# Nanobody design against the thioesterase PaaI

The target is PaaI, a gammaproteobacterial acyl-coenzyme A thioesterase associated with phenylacetate breakdown. The binder is a nanobody (VHH), and residues are numbered sequentially along each chain, not by an antibody scheme.

Target sequence: MSTNAWDNARLMYARDNCAKQMGIEVIEMGDGFAMLTMTITDAMLNGHQTCHGGQLFTLADTAFAYACNSQGLAAVASGCSIEFLRPGKAGDRLKAVARVRQQGRQTGVYDIEIINQDEKTLALFRGRAHRIGTTLSGEKL

Starting nanobody: EVQLVESGGGLVQAGESLRLSCAASGSGKNPVYAGWYRQPPGKQREGVAAIFFDDVRYYAESVKGRFAISKANAKNTVYLQMNSLRPEDTAVYYCKVVQTESSYWGQGTQVTVSS

The site lies mainly on the target's β-strands, where hydrophobic F33, M35, V97 and I115 sit among charged E28, R93, K95, R99 and E113. It extends to the loop from N116 to T121 and to the N-terminus.

All structures and effects on binding here are computational predictions, not measurements. Each mutant is compared with the parent, the best design up to that point. Edited positions always belong to the nanobody. The first parent is the starting sequence, which has no reliably predicted position on the target.

## 1. K29Y/F52T/K96M

These edits replace lysines in CDR1 and CDR3 with uncharged residues and shrink an aromatic in CDR2. The old residues have no established contacts. One would expect this mutant to bind more weakly than the parent. It has no dependable pose either, so the drop cannot be traced to an interaction, and the edits are discarded.

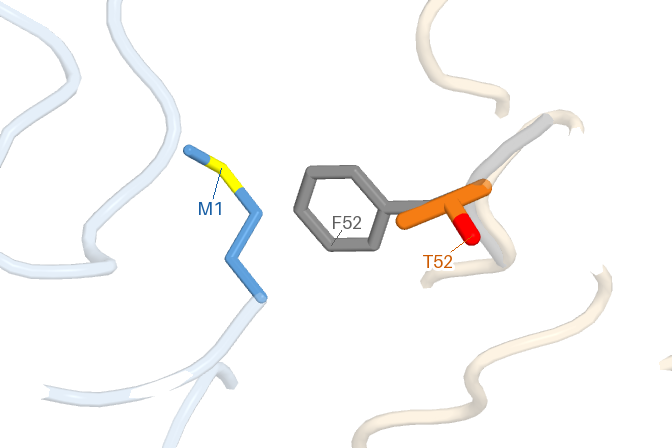
F52T near target M1, with the parent laid onto the mutant's pose and, as in all close-ups, the old side chain gray, the new one orange and target residues blue. Dashes in these pictures mark polar contacts in a single prediction; only those that persist from model to model count as bonds in the text.

## 2. Y33P/Y58H/T100S

Tyrosines in CDR1 and CDR2 become proline and histidine, and a CDR3 threonine loses its methyl group. None has a known partner. Relative to the parent, the edits are predicted to weaken the interaction. Proline could distort CDR1, but the mutant's placement is too uncertain to tell. The parent stays.

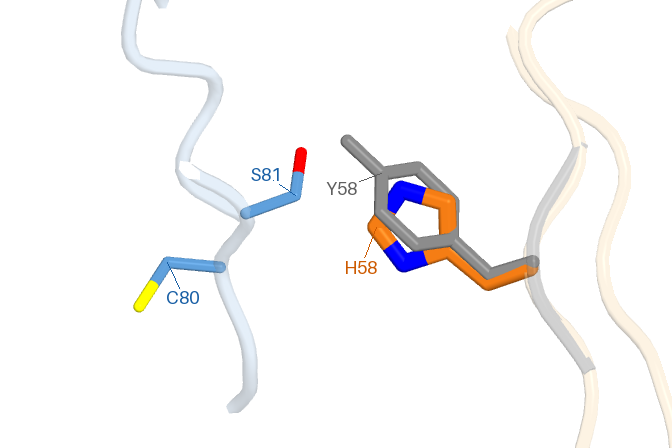
Y58H near target C80 and S81, with the parent laid onto the mutant's pose.

## 3. F52L/Y58W/V98L

One CDR2 aromatic turns aliphatic, another grows, and a CDR3 valine lengthens, all at positions without defined contacts. It seems from the prediction that this mutant binds less strongly than the parent. Reshaping these hydrophobic side chains yields no convincing complex, and the edits are dropped.

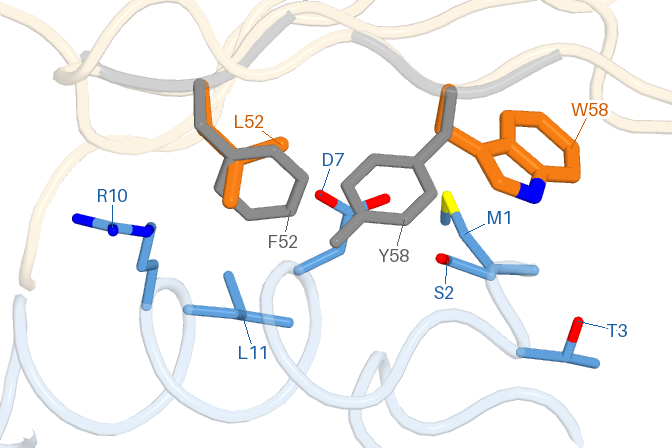
Y58W and F52L near target M1, T3, D7 and R10, with the parent laid onto the mutant's pose.

## 4. V32A/Y33F/K96R

CDR1 loses two methyl groups and a hydroxyl, while CDR3 swaps one basic residue for another. What the old residues touch is unknown. One would expect weaker binding than the parent's. Docking remains unresolved, so no contact explains the result, and the parent is kept.

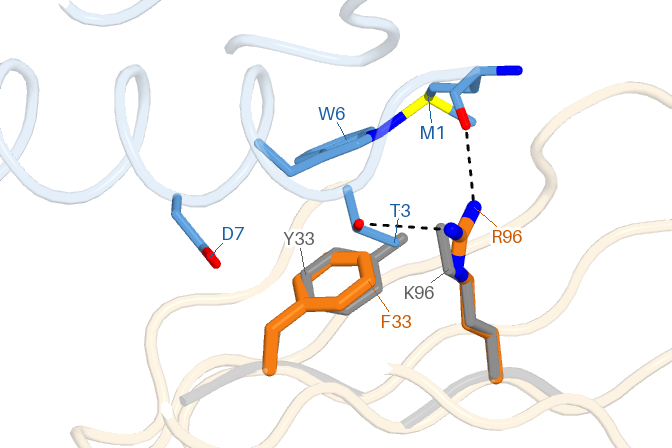
Y33F and K96R near target M1, T3, W6 and D7, with the parent laid onto the mutant's pose.

## 5. Y33R/T100I

A CDR1 ring gives way to a positive charge, and a polar CDR3 residue becomes hydrophobic. Neither old residue has an assigned partner. The pair is predicted to make the interaction weaker. There is no trustworthy interface to interpret, and neither edit is retained.

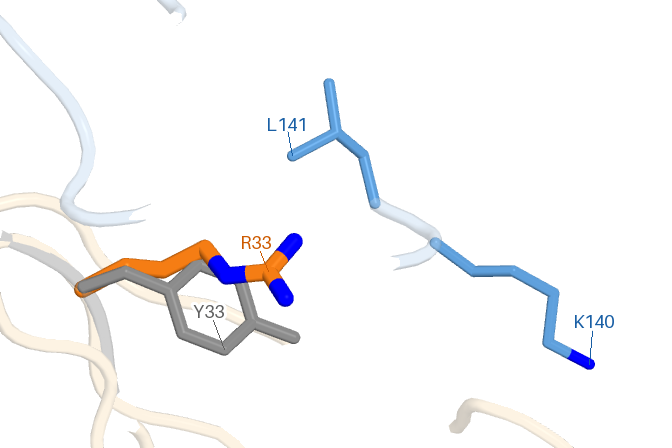
Y33R near target K140 and L141, with the parent laid onto the mutant's pose.

## 6. K29R/Y59S

The charge at CDR1 position 29 is preserved and a CDR2 tyrosine is cut back to serine, again with no prior contacts to go on. This mutant appears, as modelled, to bind less strongly than the parent. It finds no definite site, so the cause is unclear and the parent stands.

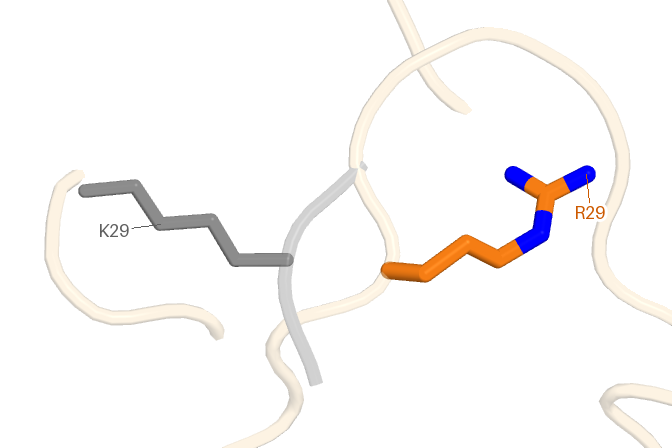
K29R with the parent laid onto the mutant's pose, and no target residue close enough to draw.

## 7. V56G/V98I/Q99K

A CDR2 valine loses its side chain, while CDR3 gains a methylene and a positive charge. The old residues have no defined contacts. One would expect this mutant to bind far more tightly than the parent, and it becomes the new parent.

The nanobody now has a well-defined pose. Its I98 rests against target I27, E28, M35 and K95, whereas G56 only grazes target R99 and K99 only grazes target K95. Isoleucine plausibly suits the surface formed by the methionine and the aliphatic stems of the charged residues. Glycine may also let CDR2 adopt a more suitable shape, so no edit can be credited alone.

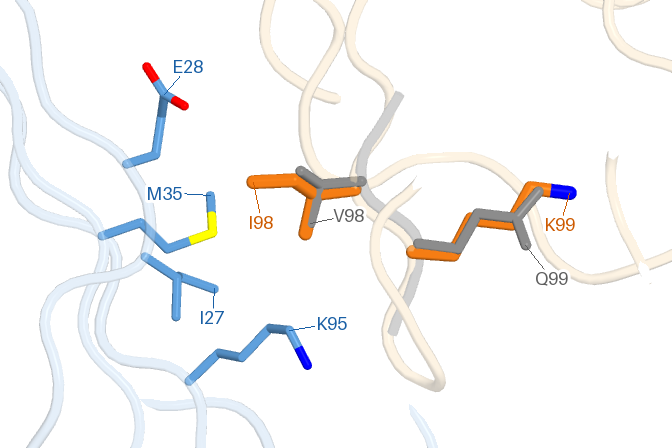
V98I and Q99K with target I27, E28, M35 and K95.

## 8. F52W/Y59F/T100G

In the parent, F52 lies against target F33, M35, V97 and R99, and Y59 brushes target D31. T100 hydrogen bonds through its backbone to target K95, bonds to the backbone of target Q117, and sits against Q117 and E119.

The edits are predicted to make the interaction much weaker and are not kept. The defined pose disappears. Tryptophan may fit the hydrophobic patch poorly, and glycine removes the threonine's packing while probably loosening CDR3.

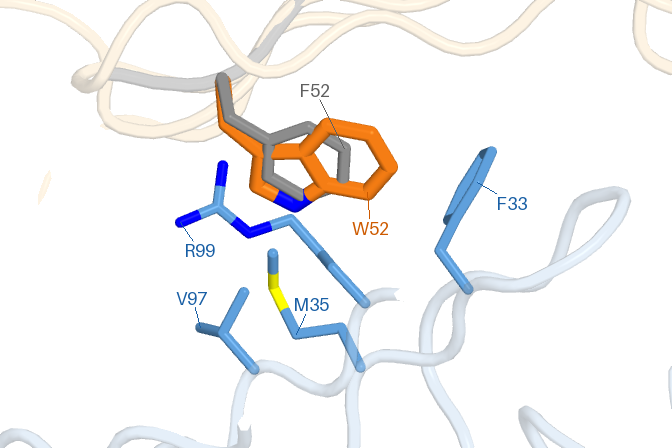
F52W with target F33, M35, V97 and R99, the mutant laid onto the parent's pose.

## 9. Y59G/I98V

Y59 has only its glancing contact with target D31, while I98 covers target I27, E28, M35 and K95. The mutant seems, by prediction, to bind far less strongly, so the parent stays.

No reliable complex remains. Restoring the starting valine may leave a gap against the strands, which would fit a role for I98 in mutant 7. However, glycine at 59 could also destabilize the nanobody's own strand.

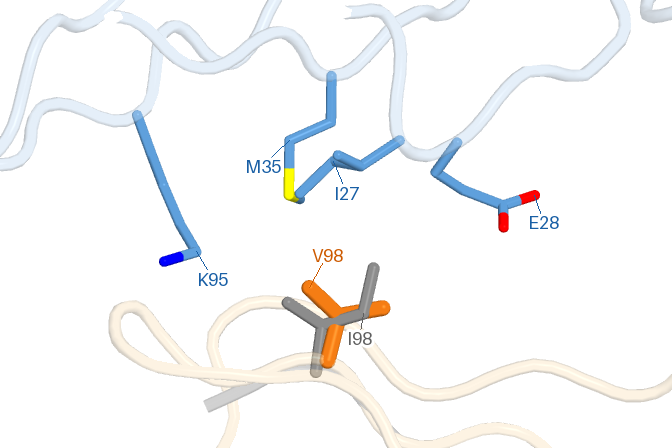
I98V with target I27, E28, M35 and K95, the mutant laid onto the parent's pose.

## 10. F52H/Y58H

F52 covers the patch around target F33 and V97. Y58 lies on target F33, R99 and V100 and hydrogen bonds to the V100 backbone. One would expect this mutant to bind much more weakly than the parent.

Its position on the target is uncertain, and it is set aside. Two polar imidazoles are probably poor partners for the target's phenylalanine, although their effects cannot be separated.

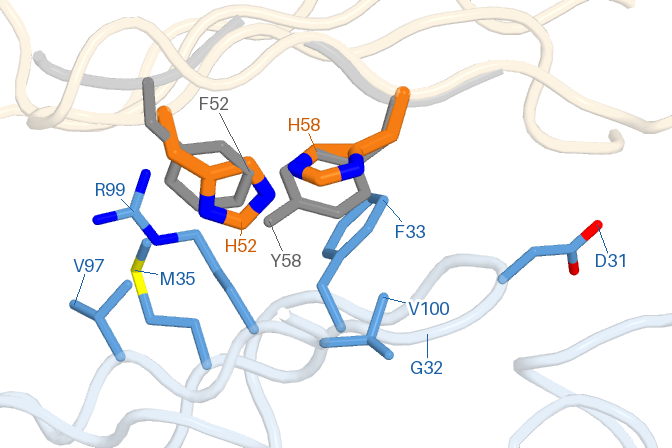
Y58H and F52H with target F33, M35, V97, R99 and V100, the mutant laid onto the parent's pose.

## 11. K29R/Y33M/Y59Q

K29 hydrogen bonds to the backbone of target Q117 and leans on target E119. Y33 hydrogen bonds to target E28 and lies against target E28, F33 and M35, while Y59 skims target D31.

The predicted interaction is much weaker, and the parent is retained. The mutant has no settled pose. Flexible methionine may be a poor substitute for a flat ring, and arginine may fit the target loop less well than lysine.

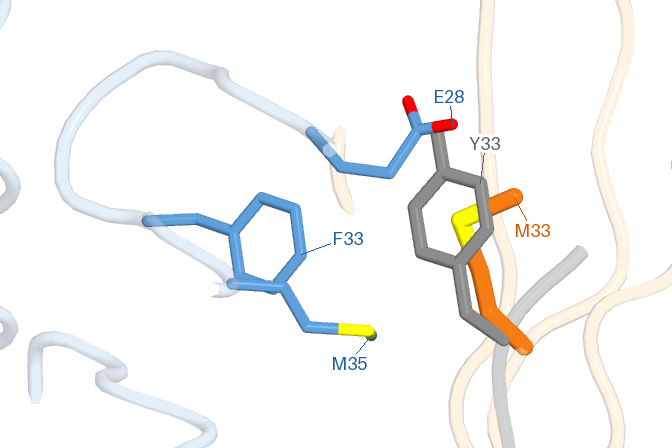
Y33M with target E28, F33 and M35.

## 12. Y58F/I98L

Y58 loses the hydroxyl from a ring that contacts target F33, R99 and V100. I98, which sits on target M35 and its neighbours, becomes its isomer. It seems from the model that this mutant binds far less strongly than the parent.

Docking becomes unreliable, and the edits are dropped. The hydrogen bond to target V100 is presumably lost, and leucine's different branching may not match the surface that isoleucine fills. Either could contribute.

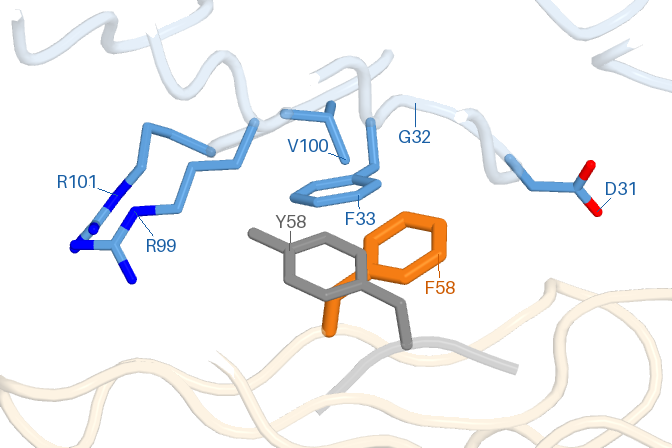
Y58F with target F33, R99 and V100.

## 13. Y58P/T100A

Y58 contacts target F33, R99 and V100, and T100 bridges target K95 and the loop at Q117 and E119. One would expect much weaker binding than the parent's.

With no credible pose, the mutant is discarded. Proline may disrupt the strand leaving CDR2. Alanine can still make backbone hydrogen bonds, but lacks the hydroxyl and branching that probably suit threonine to the target loop.

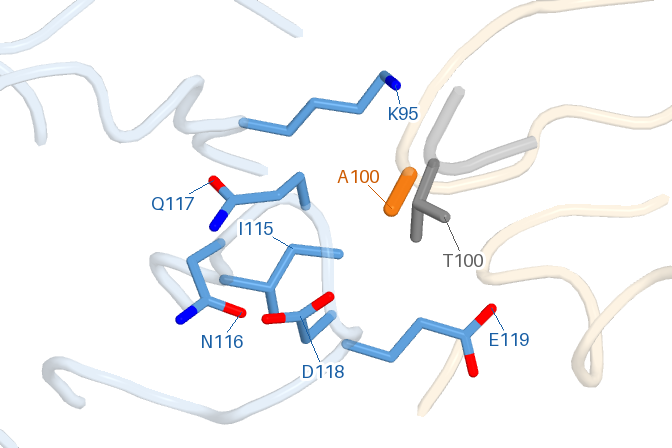
T100A with target K95, I115, Q117 and E119.

## 14. Y33F/A50Y/F52L

All three old residues touch target F33. Y33 also hydrogen bonds to target E28, and F52 reaches target M35, V97 and R99. Relative to the parent, the edits are predicted to weaken the interaction greatly.

The complex is no longer well defined, and the parent stays. Tyrosine may crowd the space that alanine occupies, while leucine offers less flat surface than phenylalanine. The missing hydroxyl at 33 is harder to judge amid these changes.

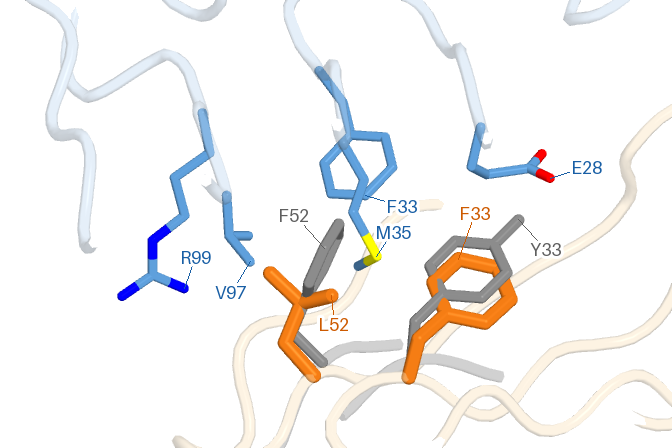
F52L and Y33F with target E28, F33, M35, V97 and R99.

## 15. Y33I/Y58F

The two tyrosines flank target F33, with Y33 hydrogen bonding to target E28 and Y58 to the backbone of target V100. This mutant appears, as computed, to bind far less strongly than the parent.

It lacks a dependable placement and is not carried forward. Both hydroxyls are gone, but so is the ring at 33, so lost packing is as plausible a cause as lost hydrogen bonds.

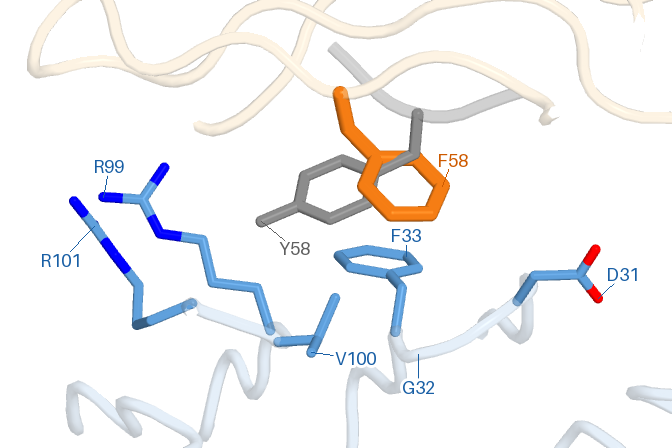
Y58F with target F33, R99 and V100.

## 16. F52L/T100N

F52 sits on target F33, M35, V97 and R99, and T100 holds on to target K95, Q117 and E119. One would expect this mutant to bind much more weakly than the parent, which is kept.

The pose again becomes indeterminate. Leucine is hydrophobic and asparagine can hydrogen bond, so the result suggests that shape matters as well as chemistry at one or both positions.

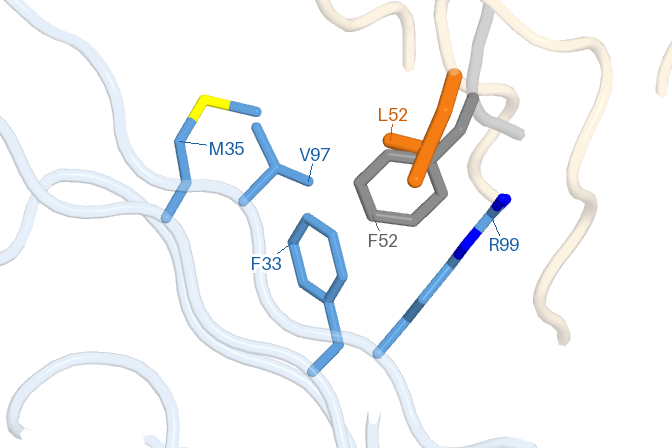
F52L with target F33, M35, V97 and R99.

## 17. F53R/Y58I

In CDR2, F53 makes only marginal contact with target R99 and E113. Y58 lies on target F33, R99 and V100 and bonds to the V100 backbone. The edits are predicted to make the interaction much stronger, and this mutant becomes the parent.

R53 forms a salt bridge with target E113, lies along target I115, and hydrogen bonds to target T121 and the backbone of target E119. I58 keeps only the contact with target F33. Elsewhere, nanobody E101 gains a salt bridge with target R93 and packing against Q117. Nanobody Y33 loses its hydrogen bond to target E28, and framework Y37 loses its bond to target W6 and its packing on E28.

Arginine likely suits this spot because its stem can cover isoleucine while its tip reaches acidic and polar groups, though it is not tested apart from Y58I. The hydrogen bonds of the tyrosines at 33 and 58 are evidently dispensable in this combination.

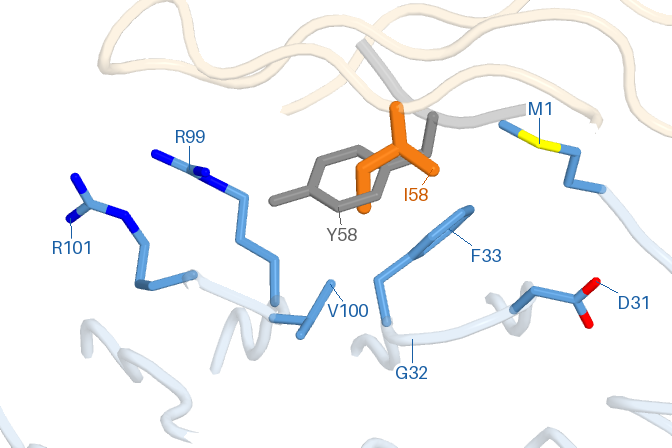
Y58I with target F33, R99 and V100.

## What the predictions favor against PaaI

The best design overall is mutant 17, carrying F53R/V56G/Y58I/V98I/Q99K. It has a confidently modelled interface and is predicted to bind far better than the starting nanobody.

Final nanobody: EVQLVESGGGLVQAGESLRLSCAASGSGKNPVYAGWYRQPPGKQREGVAAIFRDDGRIYAESVKGRFAISKANAKNTVYLQMNSLRPEDTAVYYCKVIKTESSYWGQGTQVTVSS

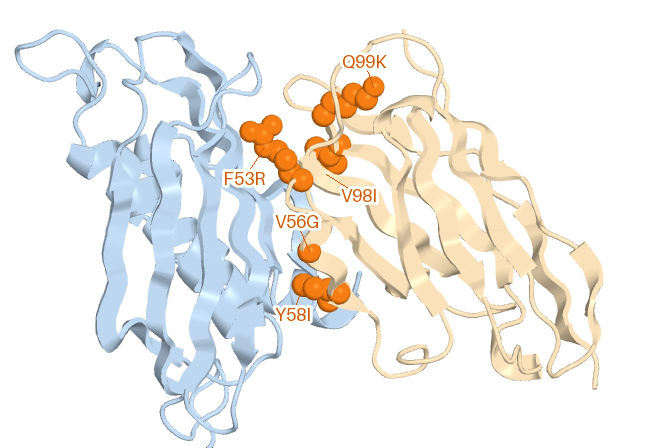
The final complex, with the target pale blue, the nanobody pale orange and side chains that differ from the start as orange spheres.

The predictions favor a close hydrophobic fit over target F33, M35 and V97. The nanobody supplies it with aromatic rings at 33 and 52, a small alanine at 50, and isoleucines at 58 and 98.

Around that core, they favor complementary charges: nanobody R53 with target E113, D54 with target R99, K96 with target E28, and E101 with target R93. A small, branched, polar T100 and a lysine at 29 engage the target loop at Q117, and V32 covers target I115. In the framework, Y37 hydrogen bonds to target E28, while Q44 and G47 meet the target's N-terminus.

The changes to avoid are replacing Y33, F52, I98 or T100, even with similar residues, adding bulk at 50, and putting histidine, proline or phenylalanine at 58. All come from mutants with several edits, so each is a caution about combinations and does not establish the effect of one residue.